Mutating a nanobody against the ribosomal silencing factor RsfS

The surface this nanobody covered on RsfS, the ribosomal silencing factor from Candidatus Kinetoplastibacterium, combined beta strands, their neighbouring loops and a helical stretch near the C-terminus. It offered aromatic and aliphatic side chains with several acidic ones among them. Nothing was tested at the bench: the structures and all effects on binding were model predictions.

Target sequence: MCIDKLQQNIIEILEDLKSQDIVILDTKSNTILFDKMIITTSSSNRHGRAIATNLYKTKNKLNKSIKIEGVENGDWIIVDLEDIVVHIMQKDYRDLYDLESLWNK

Starting nanobody: EVQLVESGGGLVQPGGSLRLSCVGSGRTSDIIVMGWYRQAPGQEPEFLARILPYDLTDYADSVKGRFTISRDLAKSTVYLQMDYLKPEDTAVYYCNALRRGTLREAWGQGTQVTVSS

Predicted complex (target, then binder):
Amino acid sequence: MCIDKLQQNIIEILEDLKSQDIVILDTKSNTILFDKMIITTSSSNRHGRAIATNLYKTKNKLNKSIKIEGVENGDWIIVDLEDIVVHIMQKDYRDLYDLESLWNK
Amino acid sequence: EVQLVESGGGLVQPGGSLRLSCVGSGRTSDIIVMGWYRQAPGQEPEFLARILPYDLTDYADSVKGRFTISRDLAKSTVYLQMDYLKPEDTAVYYCNALRRGTLREAWGQGTQVTVSS
């Protein structure tokens, strides 16, 4: 599955689950570990966990191994889909660490 | 419940280099961000660098190109390589860390860096 199709599948899941403020960043110039980063805002730990769980449940459709960090706490969940890393963050964490600003430097 | 201990500070001449280390202990498995700040007497703390998940790094403009942050996850340790040091880099250098489940960052006690001829 090419990265553009993987990205589209992830976005559809995020939209279906009503996550907010989806941002897609090309990270090839910043790291060799993955090619894109997707950042989205969850409204609660439960909402963040639901998003992560649905990404995990579709692993066969996505044809990727999936690693999830931080699902127990739920405040800042990271879903590693190899070529794409998804950050599911509650607003306070997203504002504090402002991952998007890395692309304005 | 994370304790951070900085080391590697000292006296160095202008143009010299130092490597700071910060070792975390306690509940380190939940640490997601680590970083470095400094504070000179009578001044506000200044952000220098942080390392984010998947080794994304962020630097203050004042140190970009001279300072390099890195980490060893197995050792819960973050490093700050400081090159081309100037007298204005003289300060106490602090590391910090953020754990999941809180917005309250943990801070080390600091290590003195003095750049003087």

Residues are numbered sequentially along each chain, without an antibody numbering scheme. Each step was compared with the reference, meaning the best design up to that point, which at first was the starting nanobody.

1. With leucine 56 changed to isoleucine in CDR2, predicted binding was essentially unaffected. Leu56 had rested against the target's Met37 and Leu102, whereas Ile56 met Trp103. Moving the branch in the side chain apparently traded one hydrophobic contact surface for a comparable one, and the reference stayed as it was.

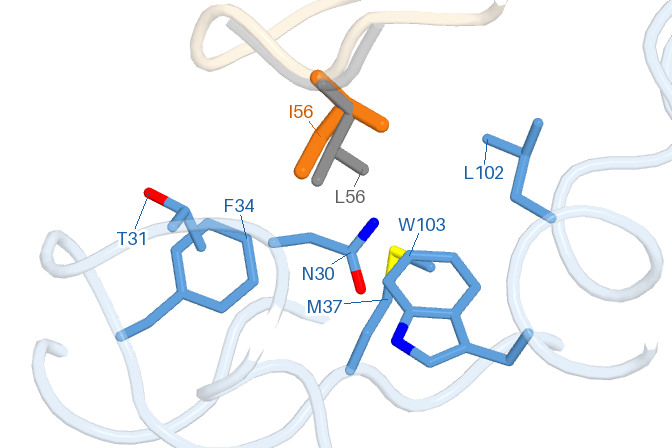
Leucine 56 to isoleucine near the target's Met37, Leu102 and Trp103, with the old side chain in gray, the new one in orange and target residues in blue. The close-ups each come from a single predicted structure, whose polar contacts are dashed; only those that persist from model to model count as bonds in the text.

2. If arginine 100 to asparagine and leucine 103 to valine were made together in CDR3, the model suggested, binding would be compromised. Arg100 had lain along the target's Glu69, Gly70 and Asn73 and hydrogen-bonded to the backbone of Trp76, while Leu103 touched Asp92 and Tyr93. The variant could not be placed reliably. Both shorter side chains may have fallen short of their partners, but their effects could not be separated.

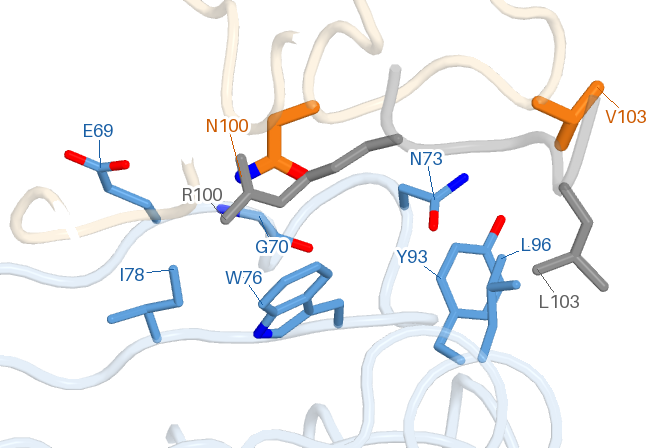
Arginine 100 to asparagine and leucine 103 to valine, with target residues including Glu69, Asn73, Trp76 and Tyr93.

3. Once isoleucine 32 to leucine in CDR1 and arginine 50 to valine in CDR2 were present, the predicted hold loosened sharply. The original residues had each leaned on a target aromatic, Ile32 on Trp76 and Arg50 on Tyr97. No trustworthy binding geometry emerged, so a changed fit against the tryptophan and lost reach toward the tyrosine both remained possible causes.

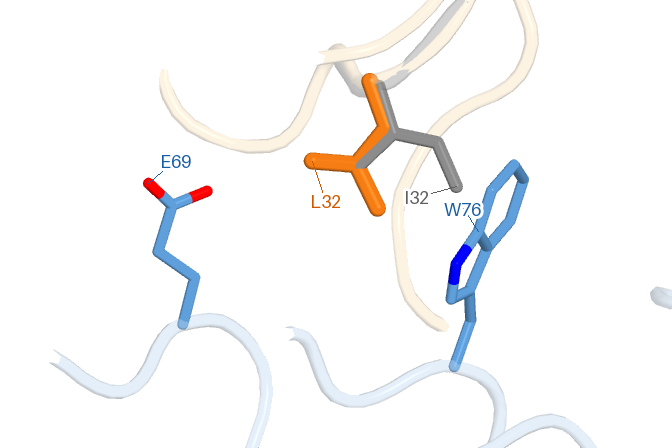
Isoleucine 32 to leucine beside the target's Glu69 and Trp76, with the variant overlaid on the earlier design's pose.

4. As for aspartate 58 to asparagine in CDR2, computed binding hardly changed. Both residues touched the target's Leu102, as their similar shapes would suggest. The binder's Lys64 now sat near the target's Lys105, but neither this meeting of like charges nor the loss of the acid carried an evident net cost. The reference kept aspartate.

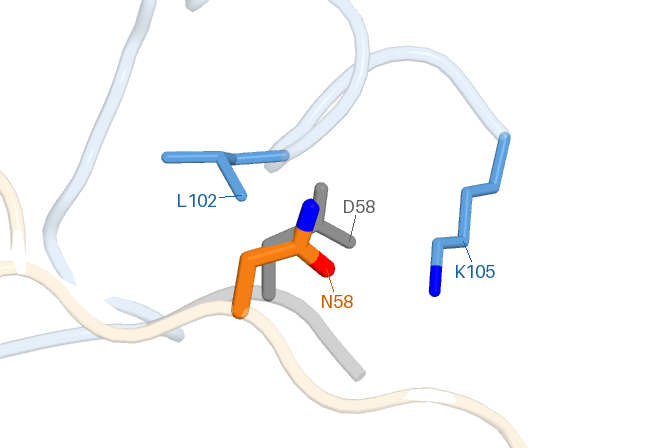
Aspartate 58 to asparagine next to the target's Leu102 and Lys105.

5. Were arginine 50 changed to serine and tyrosine 54 to tryptophan, both in CDR2, binding would probably be badly compromised. Tyr54 had nestled among the target's Phe34, Ile78, Asp80 and Val85, hydrogen-bonding to Asp80. Tryptophan is bulkier and lacks the hydroxyl, while serine has little of the length that brought Arg50 to Tyr97. With the variant's position uncertain, neither mutation could be singled out.

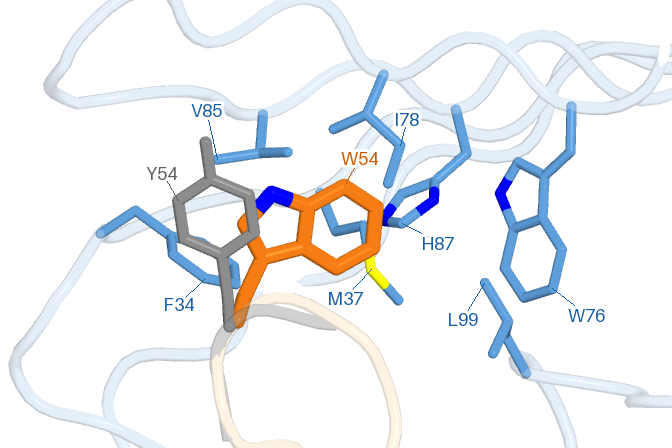
Tyrosine 54 to tryptophan among the target's Phe34, Ile78 and Val85, with the variant superimposed on the earlier design's pose.

6. With arginine 100 to glutamine in place, the modelled grip held about steady. Gln100 gave up the contact with the target's Glu69, but hydrogen-bonded to the backbones of Gly70 and Trp76 and lay against Asn73 and Trp76. This suggested that a positive charge was dispensable here if a neutral side chain could reach the backbone. Arginine stayed in the reference.

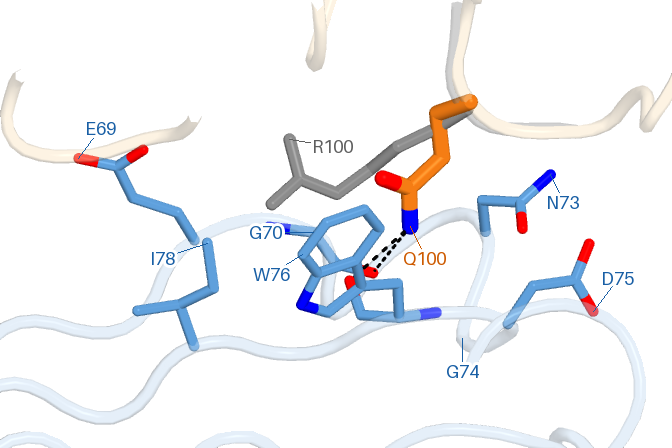
Arginine 100 to glutamine near the target's Glu69, Gly70, Asn73 and Trp76.

7. For tyrosine 54 to leucine combined with arginine 100 to valine, predicted binding suffered. The model did not settle on a convincing complex. Neither replacement has a polar side chain, so plausibly the hydrogen bonds to the target's Asp80 and the Trp76 backbone were both forfeited. The share belonging to each mutation was unknown.

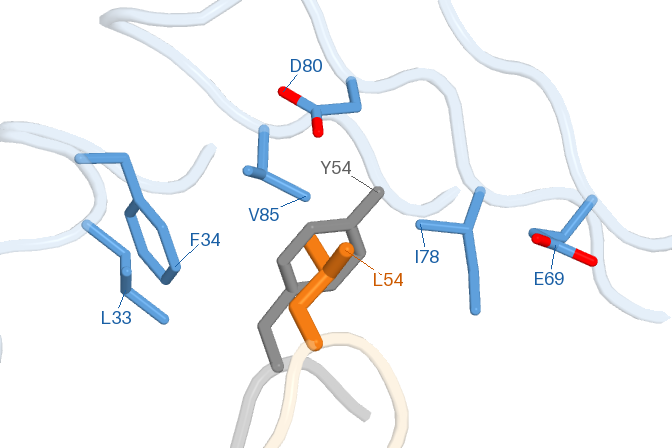
Tyrosine 54 to leucine, with the target's Phe34, Ile78, Asp80 and Val85.

8. If leucine 52 to methionine in CDR2 and glycine 101 to tryptophan in CDR3 were introduced, binding would be expected to weaken greatly. Leu52 had touched the target's Leu99, and the backbone of Gly101 had hydrogen-bonded to Tyr93. Glycine permits close approaches and turns that a large ring can obstruct, which made Trp101 a reasonable suspect. However, the variant had no dependable placement, and methionine could also have contributed.

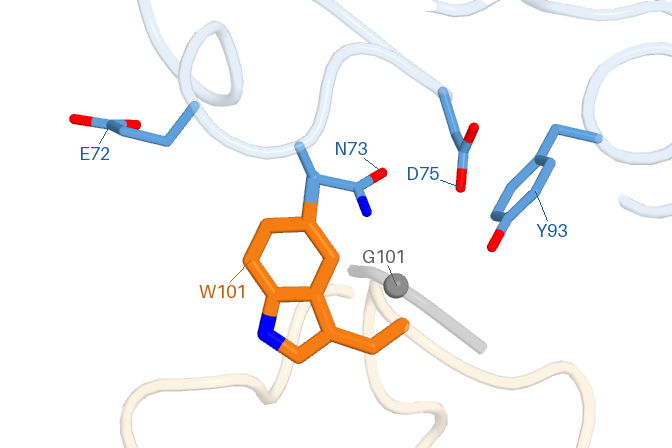
Glycine 101 to tryptophan near the target's Asn73, Asp75 and Tyr93.

9. Given leucine 52 to phenylalanine together with leucine 56 to isoleucine, the predicted hold tightened greatly. Where Leu52 had met only the target's Leu99, Phe52 spanned Tyr97, Leu99 and Leu102. Ile56 kept Met37 and exchanged Leu102 for Thr31 and Phe34. Elsewhere the binder's Leu98 gained Leu96, while Pro53 left Trp76 and Tyr54 left Ile78. Since isoleucine alone had been neutral in step 1, the likely cause was the ring covering more hydrophobic surface, perhaps in cooperation with its reshaped neighbour. Both mutations entered the reference.

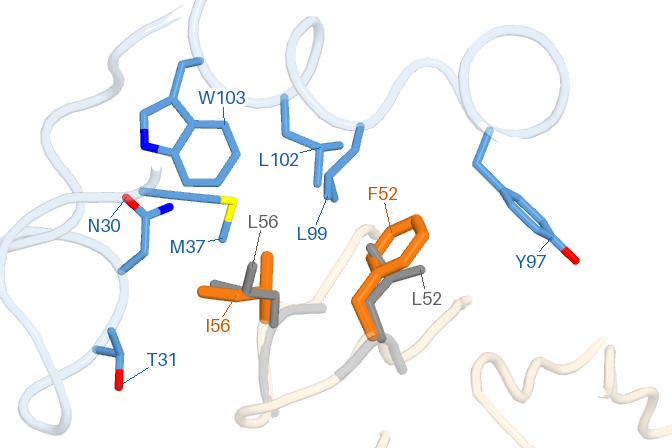
Leucine 52 to phenylalanine and leucine 56 to isoleucine, with the target's Thr31, Met37, Tyr97, Leu99 and Leu102.

10. When isoleucine 32 to leucine was paired with arginine 100 to tryptophan, computed binding suffered heavily. In the reference both positions addressed the target's Trp76, Ile32 through nonpolar contact and Arg100 through a hydrogen bond to its backbone. A rigid indole might have been unable to follow arginine's path, though the modelled complex was too uncertain to tell. Leu32 had also featured in step 3, but was never tried alone.

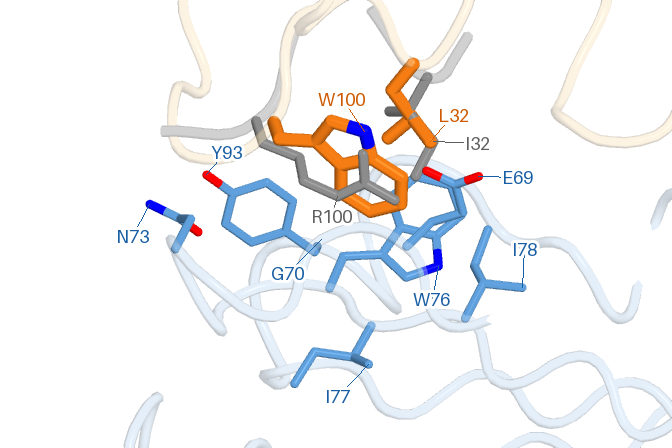
Arginine 100 to tryptophan and isoleucine 32 to leucine around the target's Glu69, Gly70, Asn73 and Trp76.

11. If threonine 57 in CDR2 became phenylalanine, the model indicated, binding would be improved. Thr57 had only grazed the target's Leu102, and Phe57 merely brushed Leu102 and Asn30, so direct contact explained little. The gains appeared nearby: the binder's Tyr54 recovered Ile78 and hydrogen-bonded to Glu69, and its Asp55 settled against Leu33. The ring may have helped position the loop, and it was carried forward.

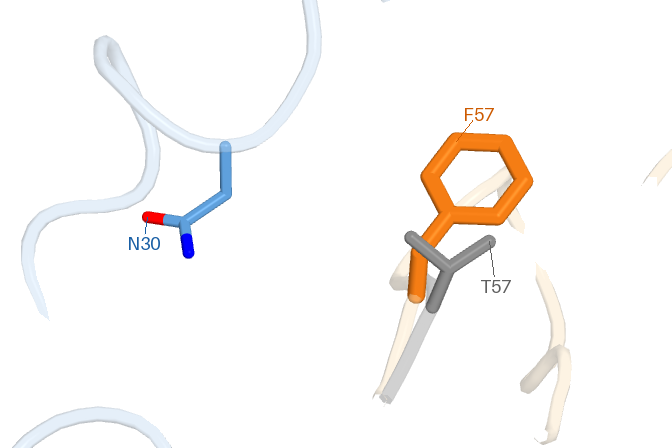
Threonine 57 to phenylalanine beside the target's Asn30.

12. With leucine 98 to glycine present in CDR3, the modelled grip tightened. Leu98 had pressed against the target's Tyr93, Leu96 and Tyr97, whereas Gly98 scarcely reached Tyr97, and the binder's Arg50 also lost its packing against that tyrosine. In return, Ile32 reached the target's Ile78, and the backbones of Tyr54 and Arg99 hydrogen-bonded to the target's Thr31 and Tyr93 respectively. Removing bulk perhaps let the loops seat more closely. Gly98 joined the reference.

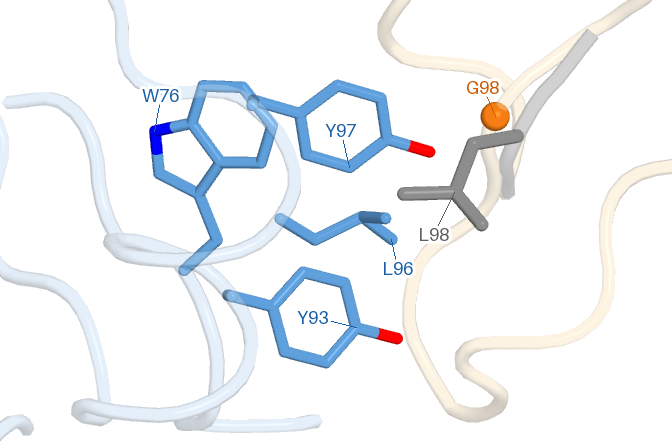
Leucine 98 to glycine, facing the target's Tyr93, Leu96 and Tyr97.

13. In the case of aspartate 58 to tyrosine, predicted binding fell steeply. Tyr58 kept the contact with the target's Leu102 and added both packing and a hydrogen bond with Lys105. Yet the binder's Ile32 lost Ile78, Tyr54 lost its backbone bond to Thr31, and Asp55 lost Leu33. As the compact asparagine had been tolerated earlier, the larger ring may have levered the binder out of its seat. The reference was unchanged.

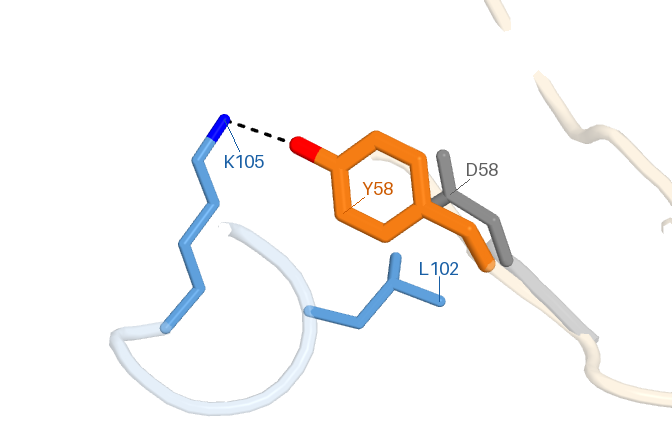
Aspartate 58 to tyrosine alongside the target's Leu102 and Lys105.

14. Were aspartate 55 in CDR2 changed to glutamate, binding would probably be left much as it was. Either acid lay against the target's Leu33, although with glutamate the binder's Ile56 lost touch with Trp103. The position seemed to have room for an extra methylene but no use for it, and aspartate was retained.

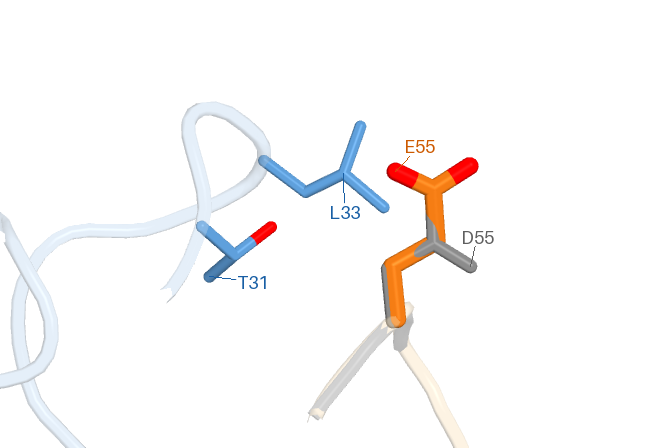
Aspartate 55 to glutamate near the target's Thr31 and Leu33.

15. With arginine 50 exchanged for lysine, the predicted hold stayed about level. Arg50 had been hydrogen-bonding to the backbone of the target's Tyr97, while Lys50 made only glancing contact with that residue. The bond therefore appeared to matter little in this design, at least when a long, basic side chain remained. The reference kept arginine.

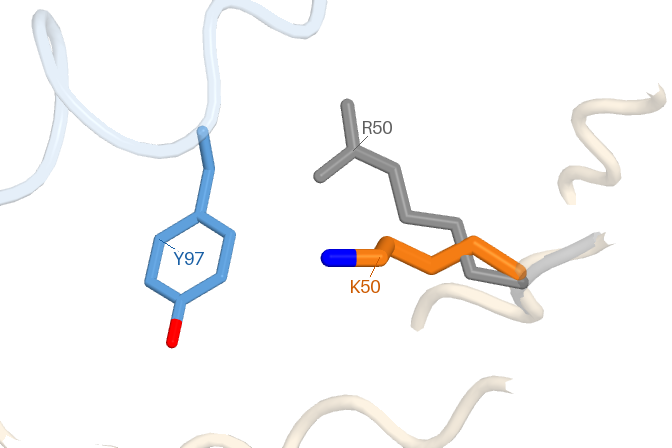
Arginine 50 to lysine next to the target's Tyr97.

16. As for arginine 100 to lysine, computed binding suffered severely. Lys100 still touched the target's Gly70 and Asn73, but lost Glu69 and the hydrogen bond to the Trp76 backbone, and the binder's Ile32 came away from Ile78. Glutamine, tried in an earlier background, had lost Glu69 and the charge yet kept that bond without penalty. Backbone hydrogen bonding thus seemed more important here than charge, and lysine was not adopted.

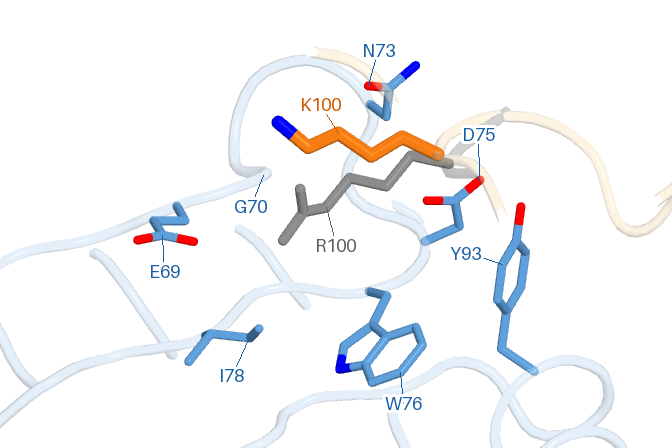
Arginine 100 to lysine, with the target's Glu69, Gly70, Asn73 and Trp76.

The best design overall came from step 12 and carried leucine 52 to phenylalanine, leucine 56 to isoleucine, threonine 57 to phenylalanine and leucine 98 to glycine. It was predicted to bind far better than the starting nanobody, with a confidently modelled interface.

Final nanobody: EVQLVESGGGLVQPGGSLRLSCVGSGRTSDIIVMGWYRQAPGQEPEFLARIFPYDIFDYADSVKGRFTISRDLAKSTVYLQMDYLKPEDTAVYYCNAGRRGTLREAWGQGTQVTVSS

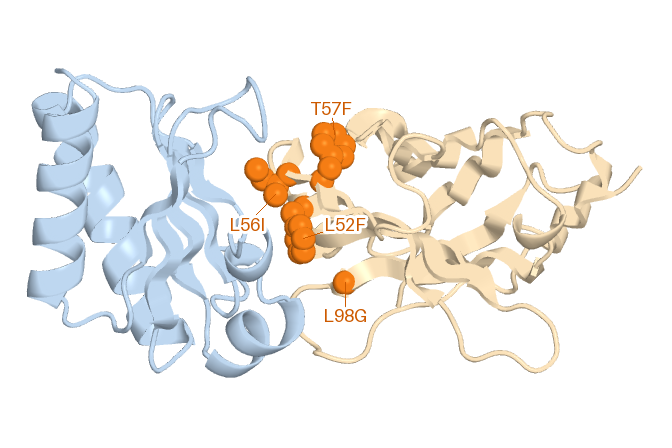
The whole final complex, with the target in pale blue, the binder in pale orange and the side chains that differ from the start as orange spheres.

For this target, the predictions favored hydrophobic coverage from CDR2: an aromatic ring at binder position 52 across the target's Tyr97, Leu99 and Leu102, with isoleucine at 56 against Phe34, Met37 and Trp103. The best design also kept Tyr54, its ring among Phe34, Ile78 and Val85 and its hydroxyl suited to Glu69 and Asp80, while the binder's Ile32 and Val33 covered Trp76. Phenylalanine at 57 and glycine at 98 appeared to help indirectly.

In CDR3, they favored a side chain at 100 able to hydrogen-bond to the target's Trp76 backbone, as arginine and glutamine did, and a loop whose own backbone, at 99, 101 and 102, could bond to Tyr93. Binder positions 50, 55 and 58 tolerated conservative swaps.

The clearest things to avoid were tyrosine at 58 and lysine at 100. Replacing Ile32, Tyr54, Gly101 or Leu103, or markedly shortening Arg50, also looked risky, though that evidence came only from paired mutations. Throughout, the predictions favored a well-seated interface over extra contacts at any one residue.